A phenylalanine on a helix of the target, a BTB/POZ domain-containing protein from Sesamum, meets both CDR1 and CDR2 of the starting nanobody. Around it lies a mostly helical site with further aromatic side chains, leucines and several charged residues.

Target sequence: MQSSTESDNNTCRIELRRTGIAAGVPVQRKSSQRKVEKHVYSLSIAADKYEIPFLQKFCEHHMLGSLNSSNALDVLEISDTCSNQSLKETALNFIVRNMEDIVFSARFDAFALKNPHLTVQITRASFMDIRNRRAGV

Starting nanobody: QVQLVESGGGLVQAGGSLRLSCAASGYTDSIIVMGWYRQAPGKERELVAGILLEFGEIYYADSVKGRFTISRDNAKNTVYLQMNSLKPEDTAVYYCAALDLDPPPKLYWGQGTQVTVSS

Here is the predicted structure of the unmutated complex.
């Protein structure tokens, strides 16, 4: 995997080169964007299942850009299902940084029952964060 | 609900060119991705080129980058694959694929078109 991925990274950061997504696009493009927003998790699973790399990247960037305390557990689940280690690490770090908001939510109880293995990973990530802070950072 | 019809395959000498077409019909409003896969004998089907329709992002496999160009006709859900500088290694059945976003998302396939590149 190489040069074309680097070109995508060279448009870099927040600046994605989507010539068809410029401001002022027709209403029908808004319809496509709304459908992606409603279905991003199932779309991520489909992109993984059918091995569509640019769609995998598109869904990943969408989930990273919209990551918040309300969806972080969902993003973690999707990262595990799709075997996306980078997304998983980002979701875990977000969860650990926002632990109180997330683990005291009713959503967390349901999440933990469904995903004991991810709950273990959250617990371990929490301890690693404590150790890193003690090491002087 | 979605039907894909490919055309444009055939026999060509190495260094030559072919242009594949794929027309999507049926209920196409929810198609978000169209692309081309290929499968050579004894090998797994691989994605060659794809386009995220409303967003305009394009993908090429490394093996075809610089030689193949995917494009679409905005008036229809039709995509083209312009194949230049063809090599014997490009010999395969080429399949059009379209991903429909309506839940559950589903990848539709054409019947395939043979491309044979002779040395």
């Amino acid at each position: 995997m190489q040069s074309s991925t680097e070109s995508d990274n060279n448009t870099c950061r927040i600046e994605l080169r989507r010539t068809g997504i410029a401001a002022g696009v027709p209403v029908q493009r808004k319809s496509s964007q709304r459908k992606v927003e409603k279905h991003v998790y199932s779309l991520s699973i489909a992109a993984d299942k059918y091995e569509i790399p640019f769609l995998q990247k598109f869904c990943e960037h969408h989930m990273l850009g919209s990551l918040n305390s309300s969806n972080a557990l969902d993003v973690l689940e999707i990262s595990d299902t799709c075997s996306n280690q980078s997304l998983k690490e980002t979701a875990l770090n977000f969860i650990v940084r926002n632990m109180e908001d997330i683990v005291f939510s009713a959503r967390f109880d349901a999440f933990a029952l469904k995903n004991p293995h991810l709950t273990v990973q959250i617990t371990r990530a929490s301890f690693m964060d404590i150790r890193n802070r003690r090491a002087g950072v | 609900q979605v039907q894909l019809v490919e055309s444009g395959g055939g026999l060509v000498q190495a260094g030559g060119s072919l242009r594949l077409s794929c027309a999507a019909s049926g209920y196409t409003d929810s198609i978000i991705v169209m692309g081309w896969y290929r499968q050579a004998p004894g090998k797994e089907r691989e994605l060659v080129a794809g386009i995220l329709l409303e967003f305009g992002e394009i993908y090429y496999a490394d093996s075809v980058k610089g030689r193949f160009t995917i494009s679409r006709d905005n008036a229809k859900n039709t995509v083209y694959l312009q194949m230049n500088s063809l090599k014997p290694e490009d010999t395969a059945v080429y399949y059009c694929a379209a991903l429909d976003l309506d839940p559950p998302p589903k990848l539709y396939w054409g019947q395939g078109t043979q491309v044979t590149v002779s040395s």

All structures here are computed, and effects on binding are inferred from how the modelled interfaces score, with nothing measured. Residues are numbered sequentially along each chain, without an antibody numbering scheme. Each variant is made from and compared with the working design, the best one so far, which at first is the starting nanobody.

I58L changes a CDR2 isoleucine that has no consistent contact with the target. The variant scores about level with the working design and is not kept. The leucine makes no lasting contact either. The binder shifts, its L107 gaining a backbone hydrogen bond to target Y50 while its P105 leaves target S42. An exchange of similar side chains outside the interface probably has little to act on.

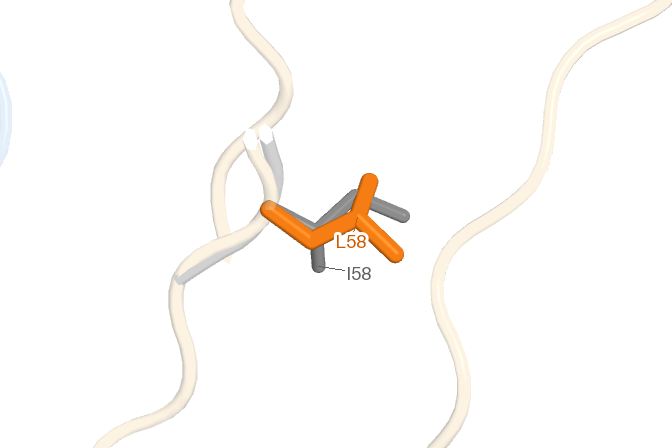
Binder substitution I58L, with the old binder laid onto the new pose, the old side chain gray and the new one orange; target residues, blue in close-ups, are too distant to be drawn here. These views use one predicted model apiece and draw its polar contacts as dashes; the description keeps to bonds found in a majority of the models.

L99E puts a glutamate in CDR3, in place of a leucine that rests against target Y50. It is predicted to diminish binding sharply, and the leucine stays. The variant cannot be placed reliably on the target, so its contacts are unknown. A likely cause is the cost of burying a charge where a hydrophobic side chain covered an aromatic ring.

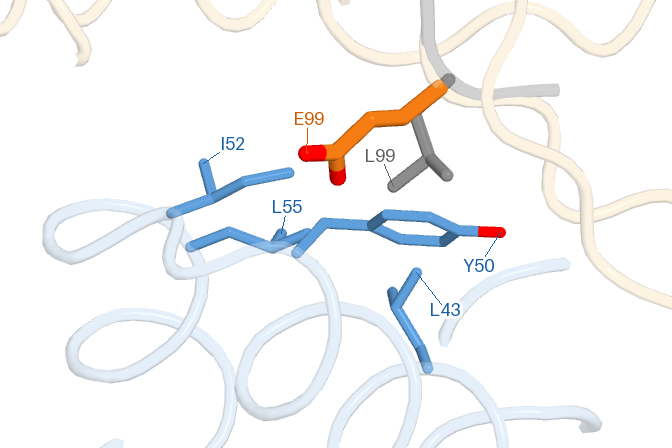
Binder substitution L99E, laid onto the earlier design's pose, with target L43, Y50, I52 and L55.

In L52M, methionine replaces a CDR2 leucine that touches target F54 and F58. Predicted binding is essentially unchanged, so the working design keeps leucine. The methionine retains both phenylalanines and also reaches target L55. A flexible hydrophobic chain seems to suit this patch as well as leucine does, with no evident benefit from the extra reach.

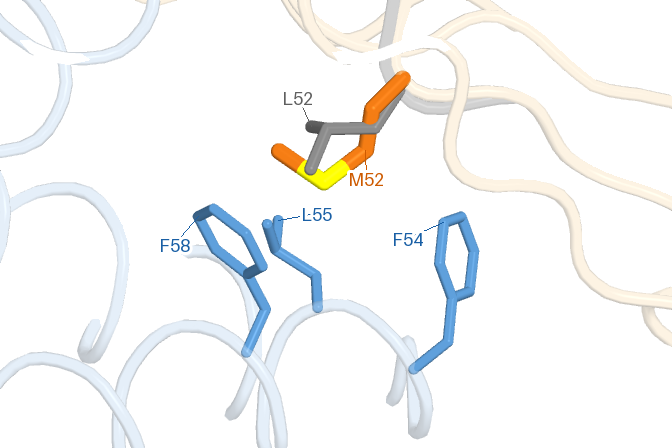
Binder substitution L52M with target F54, L55 and F58, the old binder laid onto the new pose.

Y59L exchanges a CDR2 tyrosine lying against target F54 for leucine. The result is a far poorer predicted binder, which is set aside. No dependable model of the complex emerges, leaving no new contacts to explain the drop. Being hydrophobic is apparently not enough for a side chain at this position.

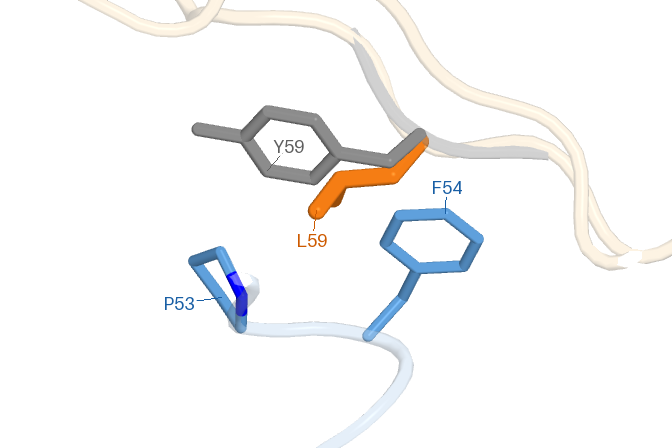
Binder substitution Y59L, laid onto the earlier design's pose, with target P53 and F54.

Y59N gives the same tyrosine's place beside target F54 to asparagine. This variant scores about the same as the working design, which stays as it is. The asparagine still touches target F54, and in a shifted pose binder L107 gains a backbone hydrogen bond to target Y50 as binder P105 loses target S42. An aromatic ring therefore seems dispensable here. Tyrosine and asparagine both have a polar end that leucine lacks, which might matter if the position is partly exposed to water.

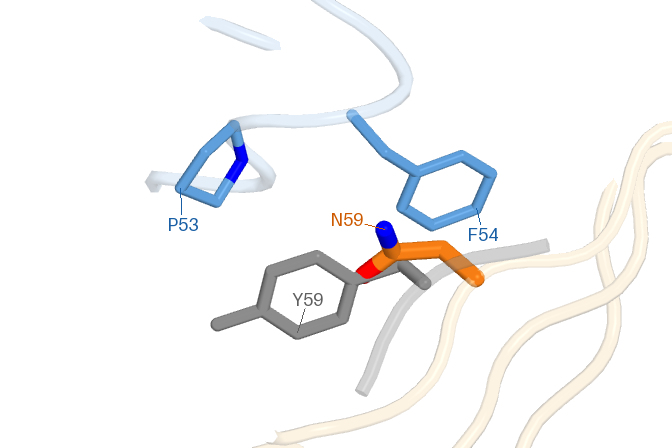
Binder substitution Y59N with target P53 and F54.

P105F replaces a CDR3 proline that sits against target S42 and A46. It makes no appreciable difference to predicted binding and is not carried forward. The phenylalanine keeps target S42, gives up A46 and forms a backbone hydrogen bond to target Y50. As the pose moves, the backbone of binder L107 also bonds to that tyrosine, and binder E54 parts from target S32. The gains and losses may simply cancel.

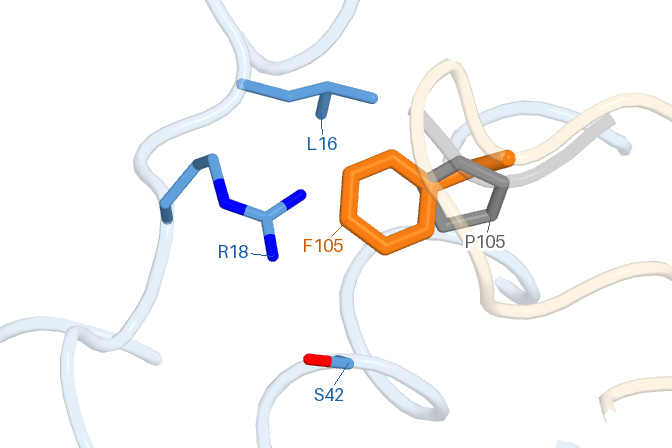
Binder substitution P105F with target L16, R18 and S42, the old binder laid onto the new pose.

L107F puts an aromatic ring where a CDR3 leucine contacts target Y50. The variant scores below the working design and is dropped. The phenylalanine touches target I52 as well as Y50, so the contacts alone do not explain the decline. The larger, stiffer side chain may fit less comfortably beside the tyrosine.

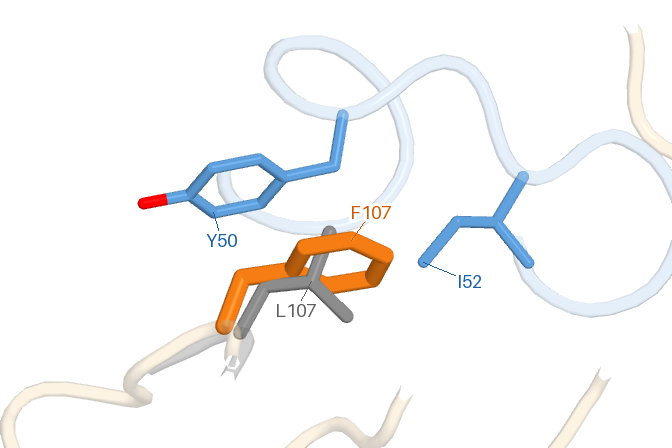
Binder substitution L107F with target Y50 and I52.

F55Y adds a hydroxyl to a CDR2 phenylalanine that lies against target Q33, V36 and F58. This is a better predicted binder, and it becomes the working design. The tyrosine holds on to target V36 and F58 but not Q33. Elsewhere, binder L107 gains a backbone hydrogen bond to target Y50, and binder E54 loses contact with target S32. Tyrosine plausibly suits a spot where hydrophobic surface meets polar residues, though its hydroxyl has no hydrogen-bond partner on the target in this model.

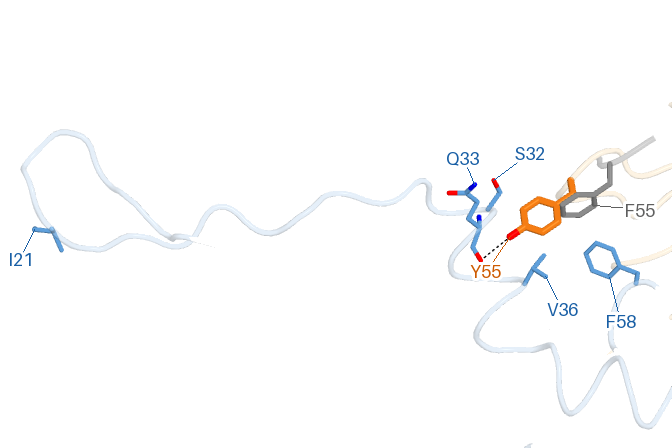
Binder substitution F55Y with target I21, S32, Q33, V36 and F58.

I51Y enlarges a CDR2 isoleucine that only grazes target F54. Predicted binding stays about where it was, and the substitution is not adopted. The tyrosine finds no stable partner on the target, although the binder repositions and its L52 reaches target L43. Position 51 appears to contribute little directly to the interface.

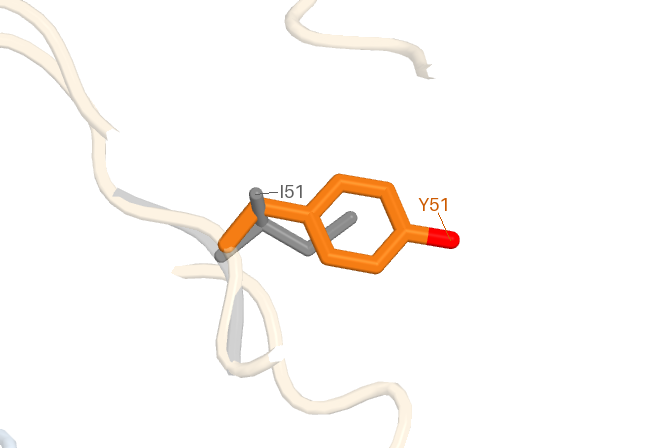
Binder substitution I51Y, the old binder laid onto the new pose, with no target residue near enough to draw.

L52T introduces threonine for the CDR2 leucine that, in the current working design, leans on target F58. The variant scores far below that design, so leucine remains. The pose changes, and the threonine touches target F54 instead of F58. Since methionine is tolerated here, the position probably needs a hydrophobic side chain of some length, and threonine is both shorter and more polar.

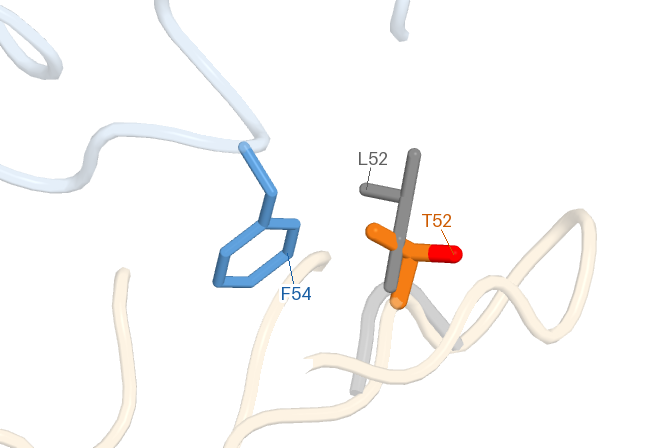
Binder substitution L52T with target F54, the old binder laid onto the new pose.

E57I swaps a CDR2 glutamate in contact with target F58 for isoleucine. The substitution is predicted to boost binding, and the working design now carries F55Y/E57I. The isoleucine meets the same phenylalanine, while a shift in pose lets binder E54 touch and hydrogen-bond to target S32 and make a backbone hydrogen bond to target Q33. A hydrocarbon side chain is likely a better neighbour for this ring than a carboxylate, and the new polar contacts may help too.

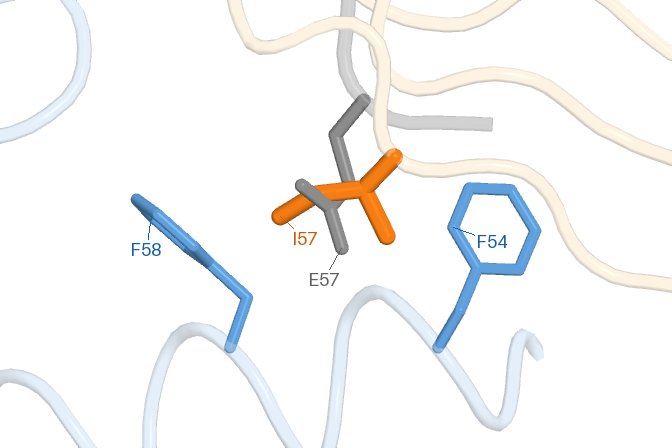
Binder substitution E57I with target F54 and F58.

L101Y alters a CDR3 leucine nestled among target K35, V36, H39 and L43. The variant is neither a better nor a poorer predicted binder and is not kept. The tyrosine retains these neighbours except V36, and the pose adjusts at the expense of the backbone hydrogen bond from binder E54 to target Q33. This mixed polar and hydrophobic surface seems to accept a larger side chain without rewarding it.

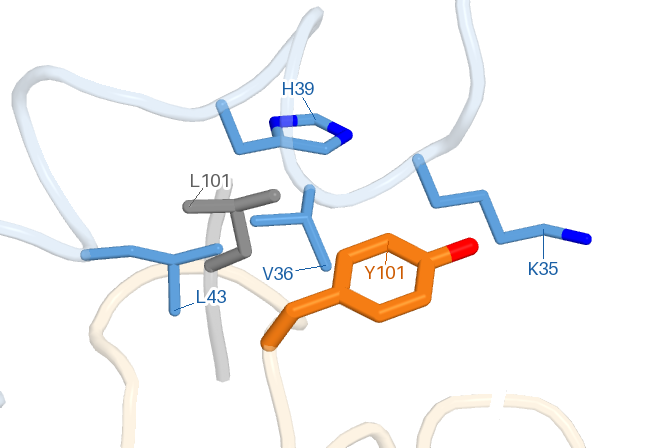
Binder substitution L101Y with target K35, V36, H39 and L43.

Y55N places asparagine at position 55 of CDR2. In the working design as now modelled, the tyrosine contacts target Q33, V36, E37 and F58, with hydrogen bonds to E37 and to the backbone of Q33. The substitution is predicted to diminish binding greatly and is discarded. The asparagine merely brushes target F58. In the altered pose, binder L52 loses target F54, and binder E54 loses its hydrogen bonds to target S32 and Q33. Polarity alone does not appear to serve here: phenylalanine and tyrosine both supply a large ring, which probably helps seat the whole loop.

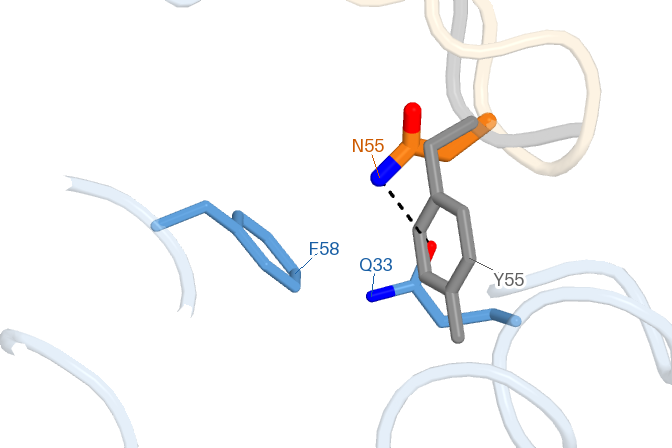
Binder substitution Y55N with target Q33 and F58, the old binder laid onto the new pose.

I57V shortens by one carbon the CDR2 isoleucine that rests on target F58. It yields a poorer predicted binder, and isoleucine is retained. The binder moves, leaving the valine away from target F58 and only in faint contact with target R18. Alongside the glutamate result, this suggests that the position does best with both nonpolar character and enough length to reach the ring.

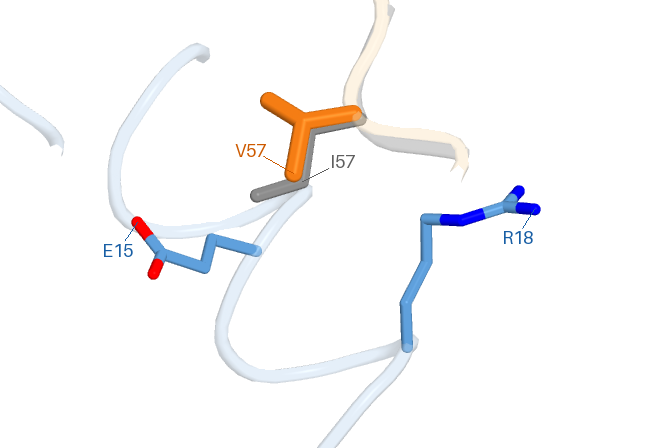
Binder substitution I57V with target E15 and R18, the old binder laid onto the new pose.

I51L moves the branch point of the CDR2 isoleucine that lightly touches target F54. The variant scores on a par with the working design and does not replace it. Leucine's contact with target F54 is just as marginal. With isoleucine, leucine and tyrosine faring alike, the position is probably peripheral to the interface.

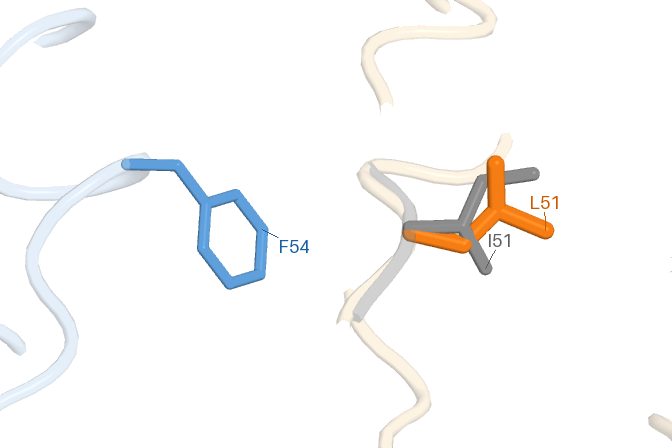
Binder substitution I51L with target F54, the old binder laid onto the new pose.

D100A turns a CDR3 aspartate with no persistent target contact into alanine. This variant scores above the working design and takes its place. The alanine has no persistent contact either, but the binder settles differently. Its D29 makes a backbone hydrogen bond to target K35, its I32 touches that same lysine, and its framework residue L47 meets target P53. Binder E54 gives up its contacts with target S32 and Q33. The benefit is presumably indirect, perhaps because removing the carboxylate changes how CDR3 sits and lets CDR1 approach the target.

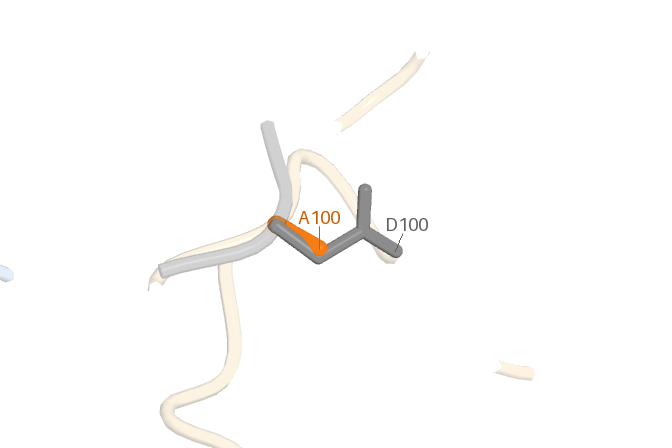
Binder substitution D100A, with no target residue near enough to draw.

The best design overall is F55Y/E57I/D100A, a far better predicted binder than the starting nanobody, with a confidently modelled interface.

Final sequence: QVQLVESGGGLVQAGGSLRLSCAASGYTDSIIVMGWYRQAPGKERELVAGILLEYGIIYYADSVKGRFTISRDNAKNTVYLQMNSLKPEDTAVYYCAALALDPPPKLYWGQGTQVTVSS

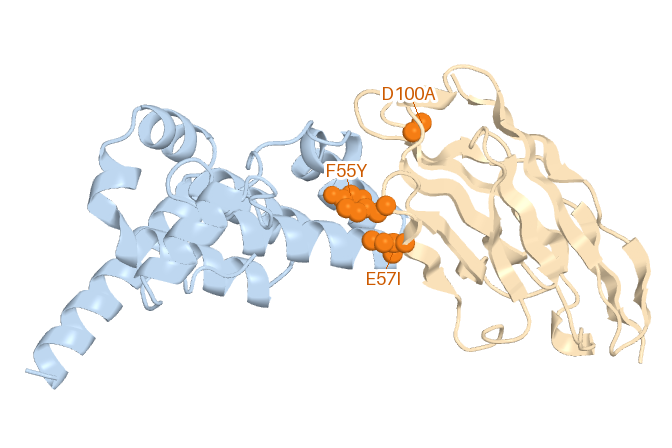
The whole final complex, with the target pale blue, the binder pale orange and the side chains of F55Y/E57I/D100A as orange spheres.

The predictions favor a binder that covers the target's F54, F58 and V36 with sizeable hydrophobic side chains from CDR2. On the binder, that means leucine or methionine at 52, isoleucine at 57 and an aromatic ring at 55, preferably tyrosine, which in the final model also hydrogen-bonds to target R34 and E37. Binder position 59, beside target P53 and F54, accepts tyrosine or asparagine. At the polar edge of the site, binder E54 hydrogen-bonds to the backbone of target K35 and V36, though no variant tests that residue.

In CDR3, the models favor leucines at 99 and 107 against target Y50, leucine or tyrosine at 101 against target K35, H39 and L43, and alanine over aspartate at 100. Binder positions 51, 58 and 105 tolerate the substitutions tried but gain nothing from them. For predicted binding, the choices most to be avoided are glutamate at 99, threonine at 52, asparagine at 55 and leucine at 59, followed by phenylalanine at 107 and valine at 57.